Biochemist: The target is the DNA mismatch repair protein MutT from Bacillota: MARMEEVELTNMCMVCDGKGNVLVQNKKGDRTWHGWNFPGGHVEQGEFVTPSVIREVREETGLTVENLKLCGMKEFQKEQVGKRFIVFLYVASRFSGELRSSAEGDVFWYPLSELKRSKELADGFSEMLPVFTSDEISEVFYTNNWDTVFC

The starting minibinder is: GLSAVEQLAEALLAAVRAHEPPADIVVELEKVIAAVEGEGDEEIAADLESLKGSLQSADDDNLPDVYITASRVTKETLQHYGAKNGHHYHFPNQ

Co-folded model of the target and the binder:
């Protein structure tokens, strides 16, 4: 009927140090499950996407990122997760400030070349890495069989 | 034929693809874990135990990522045991 739907808008940012490392966040919790991820969070009501990335990275890591590039998105449809869900994926190649961890988890630099092989990656994280790293890929989504599709 | 791990891992993959509830997927996963432990593959067994933890702690917010992980880990298990047994599984975008 309407051409509008509810959408949950989020972001995630791969912060690069120019030396082959990326900034990883290891969320800690009460669960038996842990996971490495990139900094990110929700795009708040009334907030543009790029400003939301800068805000989330600063809140979670202490760094003010610059030279941001939207490199693509990860998405789910309503029938997959109950609501349309979009993760805007960014790369930041410059930053200032002093790195600090937050209550959400420890943050640390890690070699990008080793990241895919880590056993600590959060669920679903490794499948989205090609969007950050390939100039030929700007989207990731999943079939009903949970097969990964890159565009 | 297929080895015991391959048969059980195919059933696990089918359950994931059918969007079975996490509890039902755990039942199939536990069978795969036991078979992999019987093969002495401690690293693969640990990866499967980690997946079990994810399924047991899953909620509506992260369940899709858990299914995505379950699909990948199960396919990797199939590919590993397939190679041992002369069967080559091909999955798109693997």

Structural biologist: Every structure and outcome here is a computed prediction, not a measurement.

Biochemist: Is mutating the binder with H19→F and D59→L enhancing, neutral or detrimental?

Structural biologist: Strongly detrimental, by prediction. In the binder's loops, F19 still rests against target W146 but loses histidine's hydrogen bond to the N144 backbone. L59 trades a salt bridge with target R31 for contact with T32.

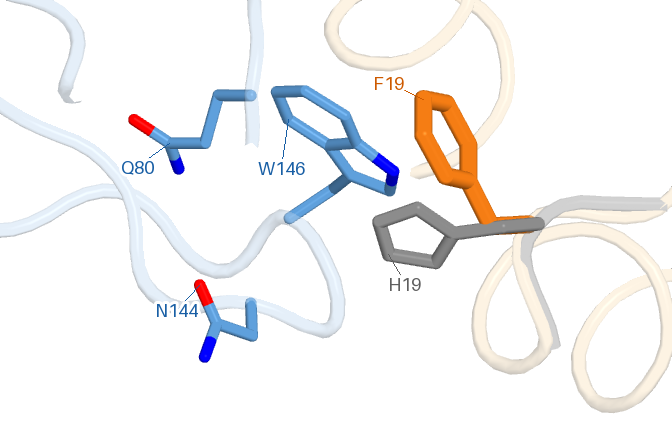
H19→F near target Q80, N144 and W146, with old side chains gray, new orange and target residues blue. Here and below, any dashes link polar atoms that lie close in one sampled model; the text follows the consensus of the predictions, so the two can differ.

Biochemist: Would R17→H with S71→Y strengthen binding?

Structural biologist: No, predicted binding weakens sharply. The parent's R17, in helix 1, pairs with target D147, while S71, in helix 4, hydrogen-bonds to the target's W146 backbone. The mutant cannot be placed reliably; tyrosine may be too bulky there.

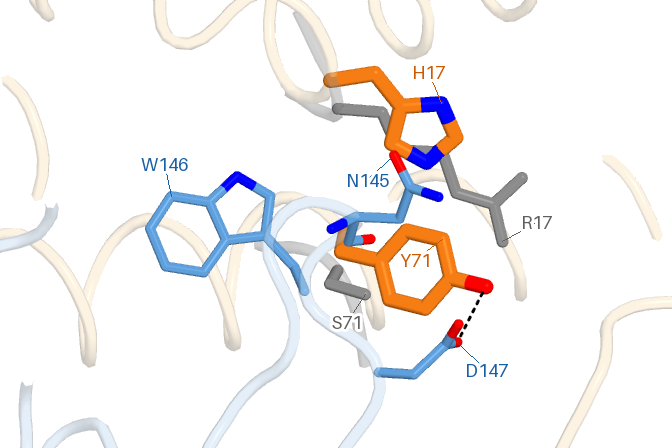
R17→H and S71→Y near target N145, W146 and D147.

Biochemist: True or false: P64→V with D65→W binds less well than the parent.

Structural biologist: True, far less well in the prediction, with no dependable pose. In the parent's helix 4, P64 nestles against target F76, V81 and W146, and D65 pairs with target K74, a salt bridge tryptophan cannot make.

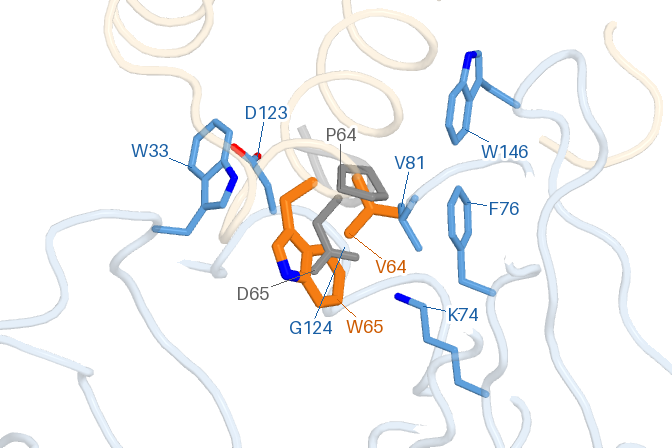
P64→V and D65→W near target K74, F76 and W146.

Biochemist: Do V66→Y and T69→E weaken or strengthen binding?

Structural biologist: They greatly weaken modelled binding and leave the pose uncertain. Both original helix 4 residues touch target D123, with T69 hydrogen-bonding to it and the G124 backbone. Glutamate might repel that aspartate.

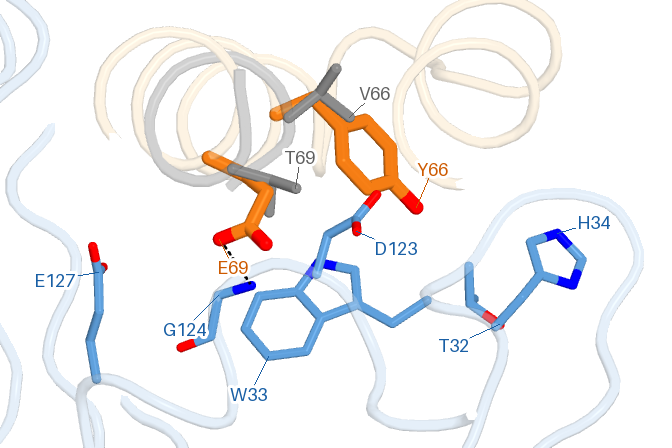
V66→Y and T69→E near target D123 and G124.

Biochemist: How would you classify L63→V with I68→A?

Structural biologist: Enhancing, as computed, so this becomes the parent. Binder position 63 has no steady contact either way. A68 keeps target Y142 but gives up F76, E127 and W146. Elsewhere, binder D61 gains a salt bridge with target K78, and V16 meets target W146, which may offset the losses.

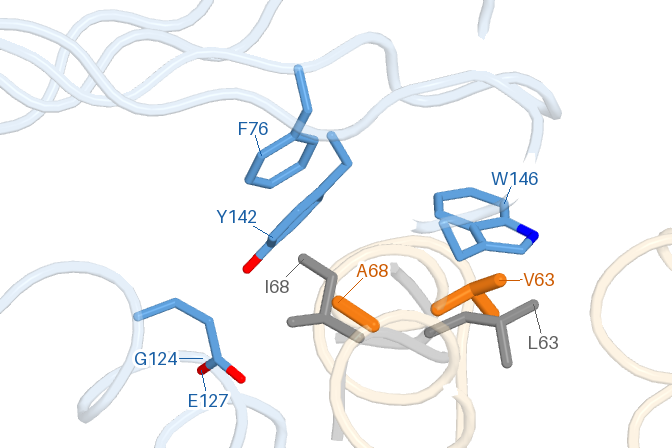
L63→V and I68→A with target F76, Y142 and W146.

Biochemist: Would binding get stronger with R17→L and D65→N?

Structural biologist: No, it is expected to weaken. L17 retains contact with target N145. N65 still hydrogen-bonds to target Y142, but the salt bridge to K74 becomes a hydrogen bond, suggesting that the charge matters.

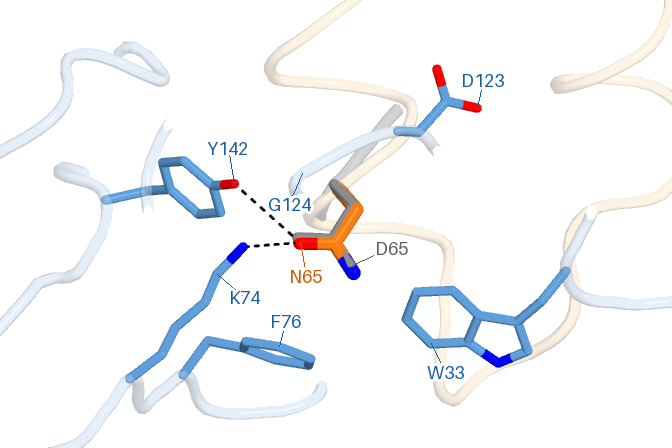
D65→N near target K74 and Y142.

Biochemist: True or false: H19→S with S57→R falls short of the parent.

Structural biologist: False; it is predicted to bind better, and both mutations carry forward. S19 keeps a hydrogen bond to target W146, though the one to N144 goes. In helix 3, R57 reaches target H34, where serine had no steady partner.

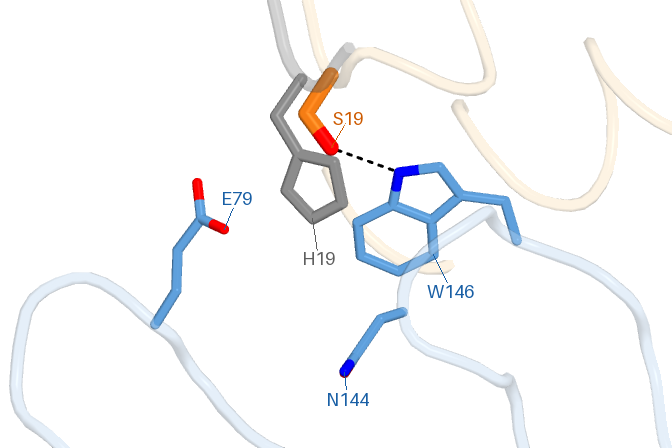
H19→S near target N144 and W146.

Biochemist: Does Y67→R with A68→L weaken or strengthen it?

Structural biologist: It weakens predicted binding. R67 stays against target W146 and adds a salt bridge to E79, while L68 touches more target surface than alanine. Binder R17 loses its pairing with target D147, but the contacts don't clearly explain the decline.

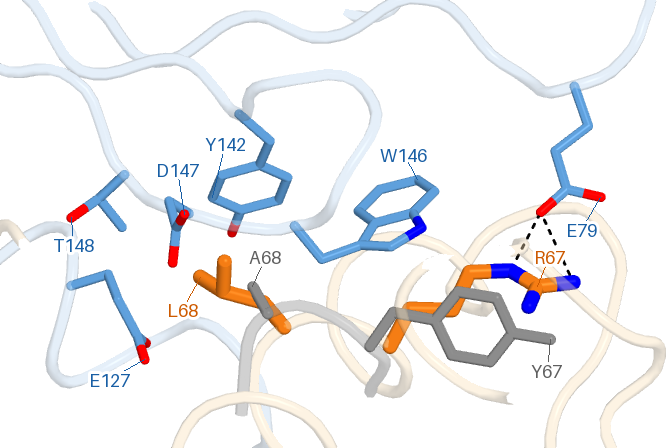
Y67→R and A68→L near target E79, Y142 and W146.

Biochemist: Is D65→A with R72→K enhancing, neutral or detrimental?

Structural biologist: Very detrimental to computed affinity. Helix 4 loses salt bridges at both positions: A65 cannot pair with target K74, and K72 keeps a hydrogen bond to target S126 but lets go of E127. Either loss could contribute.

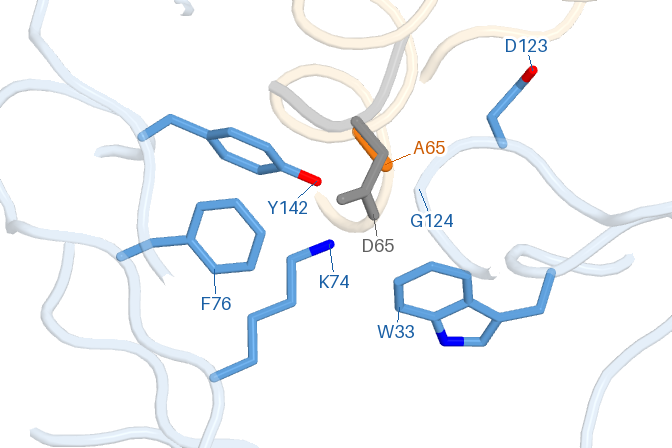
D65→A near target W33, K74 and D123.

Biochemist: If the binder carried D61→A, S71→P and R72→M, would it bind more tightly?

Structural biologist: No, the prediction is far weaker, without a trustworthy pose. The mutations remove the side chains that engage target K78, W146 and E127, respectively, and proline may also distort helix 4.

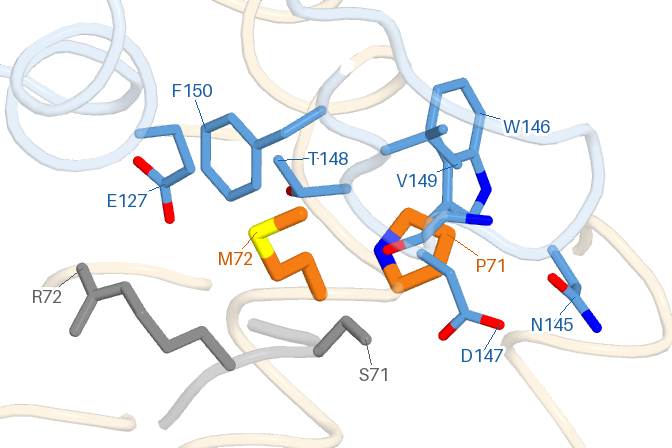
S71→P and R72→M, overlaid on the parent's pose, near target E127 and W146.

Biochemist: True or false: D59→N, D60→E and A68→I reduce binding.

Structural biologist: False; modelled binding improves, making this the parent. N59 turns a glancing contact with target T32 into a hydrogen bond, while position 60 remains peripheral. I68 extends beyond target Y142 to E127, W146, D147 and T148. Since an earlier mutant improves while losing isoleucine, I can't credit it alone.

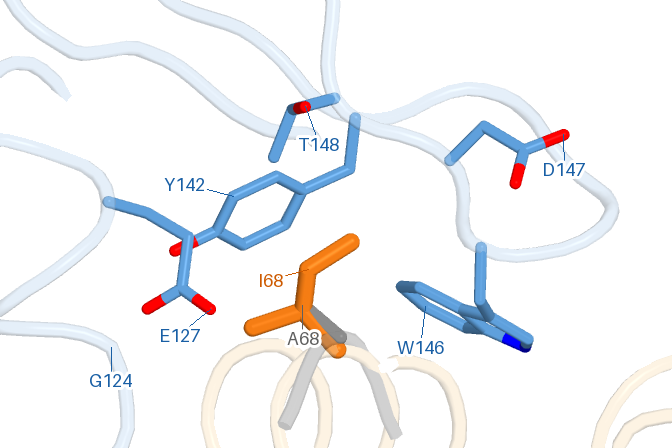
A68→I near target E127, Y142 and W146.

Biochemist: Do E43→Q and N59→I strengthen or weaken binding?

Structural biologist: They weaken it greatly, by prediction. In helix 3, neutral Q43 only grazes target K119, where glutamate forms a salt bridge. Nonpolar I59 loses the hydrogen bond to target T32.

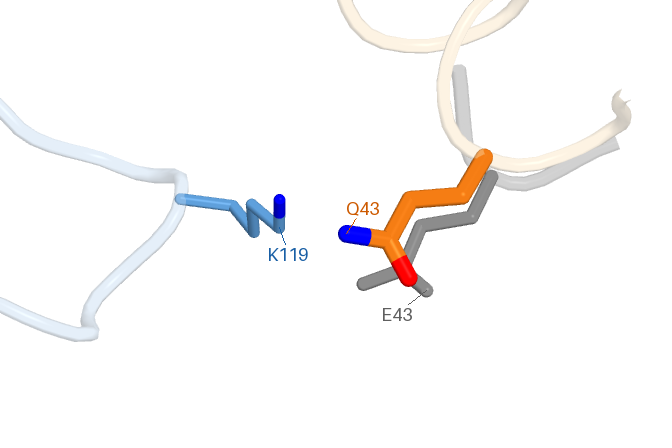
E43→Q near target K119.

Biochemist: How do you classify I68→V, K75→Y and N93→M?

Structural biologist: As severely detrimental in the prediction, with no settled placement. Valine shortens a well-packed side chain, and tyrosine removes the charge facing target D147. Near the binder's end, methionine replaces an asparagine that hydrogen-bonds to the target's T148 backbone. Their effects can't be separated.

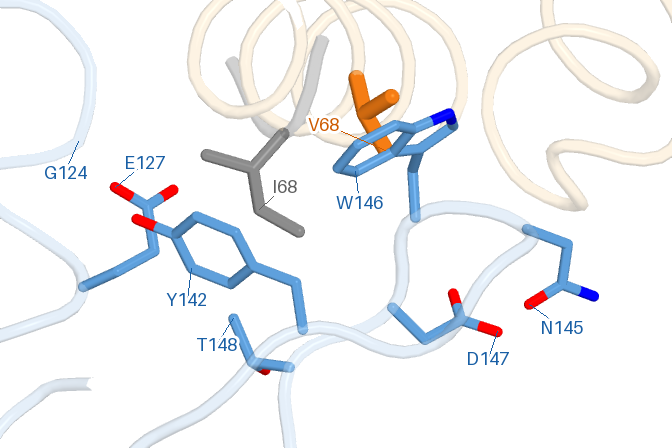
I68→V, overlaid on the parent's pose, near target Y142 and W146.

Biochemist: Would D47→Y with R72→M make binding stronger?

Structural biologist: No, computed binding weakens. Y47, in helix 3, loses aspartate's salt bridge to target K119, and M72 merely brushes target S126 and E127, losing arginine's pairing with the latter. Both sites seem to prefer complementary charges.

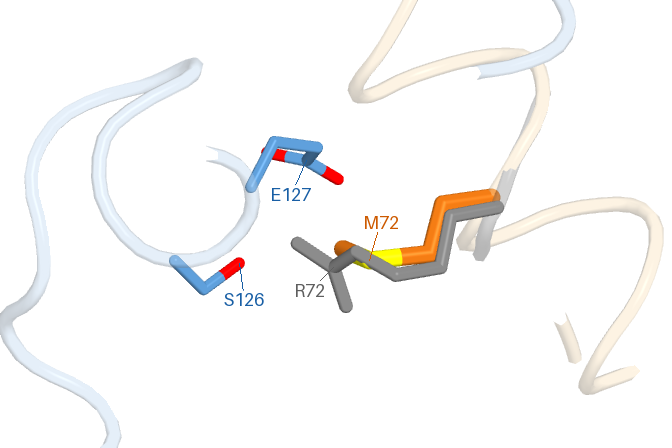
R72→M near target S126 and E127.

Biochemist: True or false: S19→I, D65→R and I68→Y leave the binder behind its parent.

Structural biologist: True, far behind in predicted binding, and its position is unresolved. Isoleucine lacks the hydroxyl that bonds to target W146, arginine may repel target K74, and tyrosine may crowd the surface around target Y142.

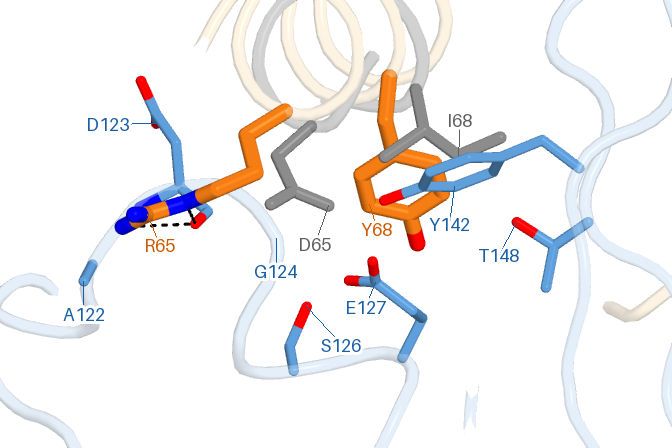
D65→R and I68→Y near target D123, E127 and Y142.

Biochemist: Do D47→A, N62→W and D65→E weaken or strengthen binding?

Structural biologist: They are expected to weaken it considerably. A47 loses target K119. In the loop, W62 swaps a hydrogen bond to the target's T32 backbone for packing against K78, Q80 and W146, while binder D61 loses its pairing with K78. E65 keeps the salt bridge to target K74 but not the hydrogen bond to Y142.

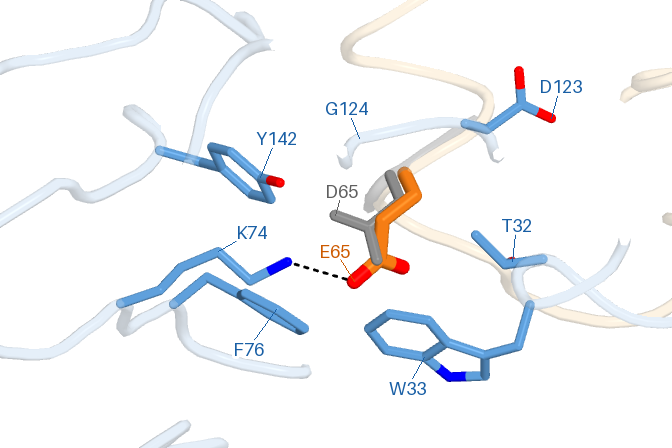
D65→E near target K74 and Y142.

Biochemist: Which design ranks best overall?

Structural biologist: The one carrying H19→S, S57→R, D59→N, D60→E and L63→V, with isoleucine back at 68. It has a confidently modelled interface and is predicted to bind far better than the start.

Its sequence is: GLSAVEQLAEALLAAVRASEPPADIVVELEKVIAAVEGEGDEEIAADLESLKGSLQRANEDNVPDVYITASRVTKETLQHYGAKNGHHYHFPNQ

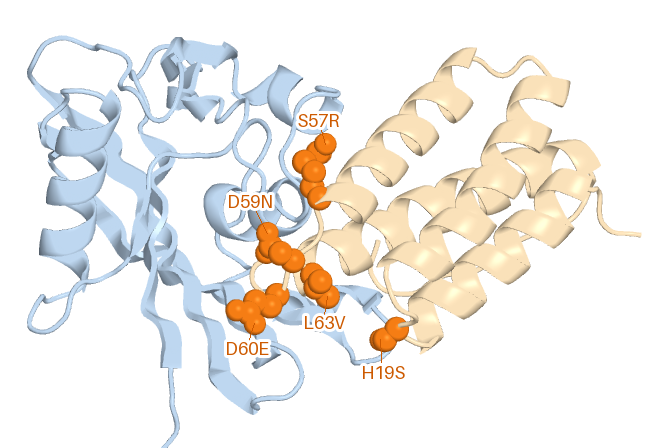
The final complex, target pale blue and binder pale orange, with side chains that differ from the start as orange spheres.

Biochemist: What does this target want from a binder?

Structural biologist: The predictions favor an interface built on helix 4, although paired and grouped mutations make each preference an inference. Binder P64, Y67 and I68 supply nonpolar packing across the target's aromatic F76, Y142 and W146, with alanine also tolerated at 68. Complementary charges surround that patch: binder D65 for target K74, R72 for E127, K75 for D147, D61 for K78, and E43 and D47 for K119. Small polar side chains at binder positions 19, 59, 62, 69 and 71 provide hydrogen bonds.

The predictions argue against neutralizing or reversing those charges, replacing the small polar residues with bulky hydrophobic ones, or putting proline in the middle of helix 4. Even mutants that add contacts can rank worse, so extra packing appears no substitute for well-matched polar partners.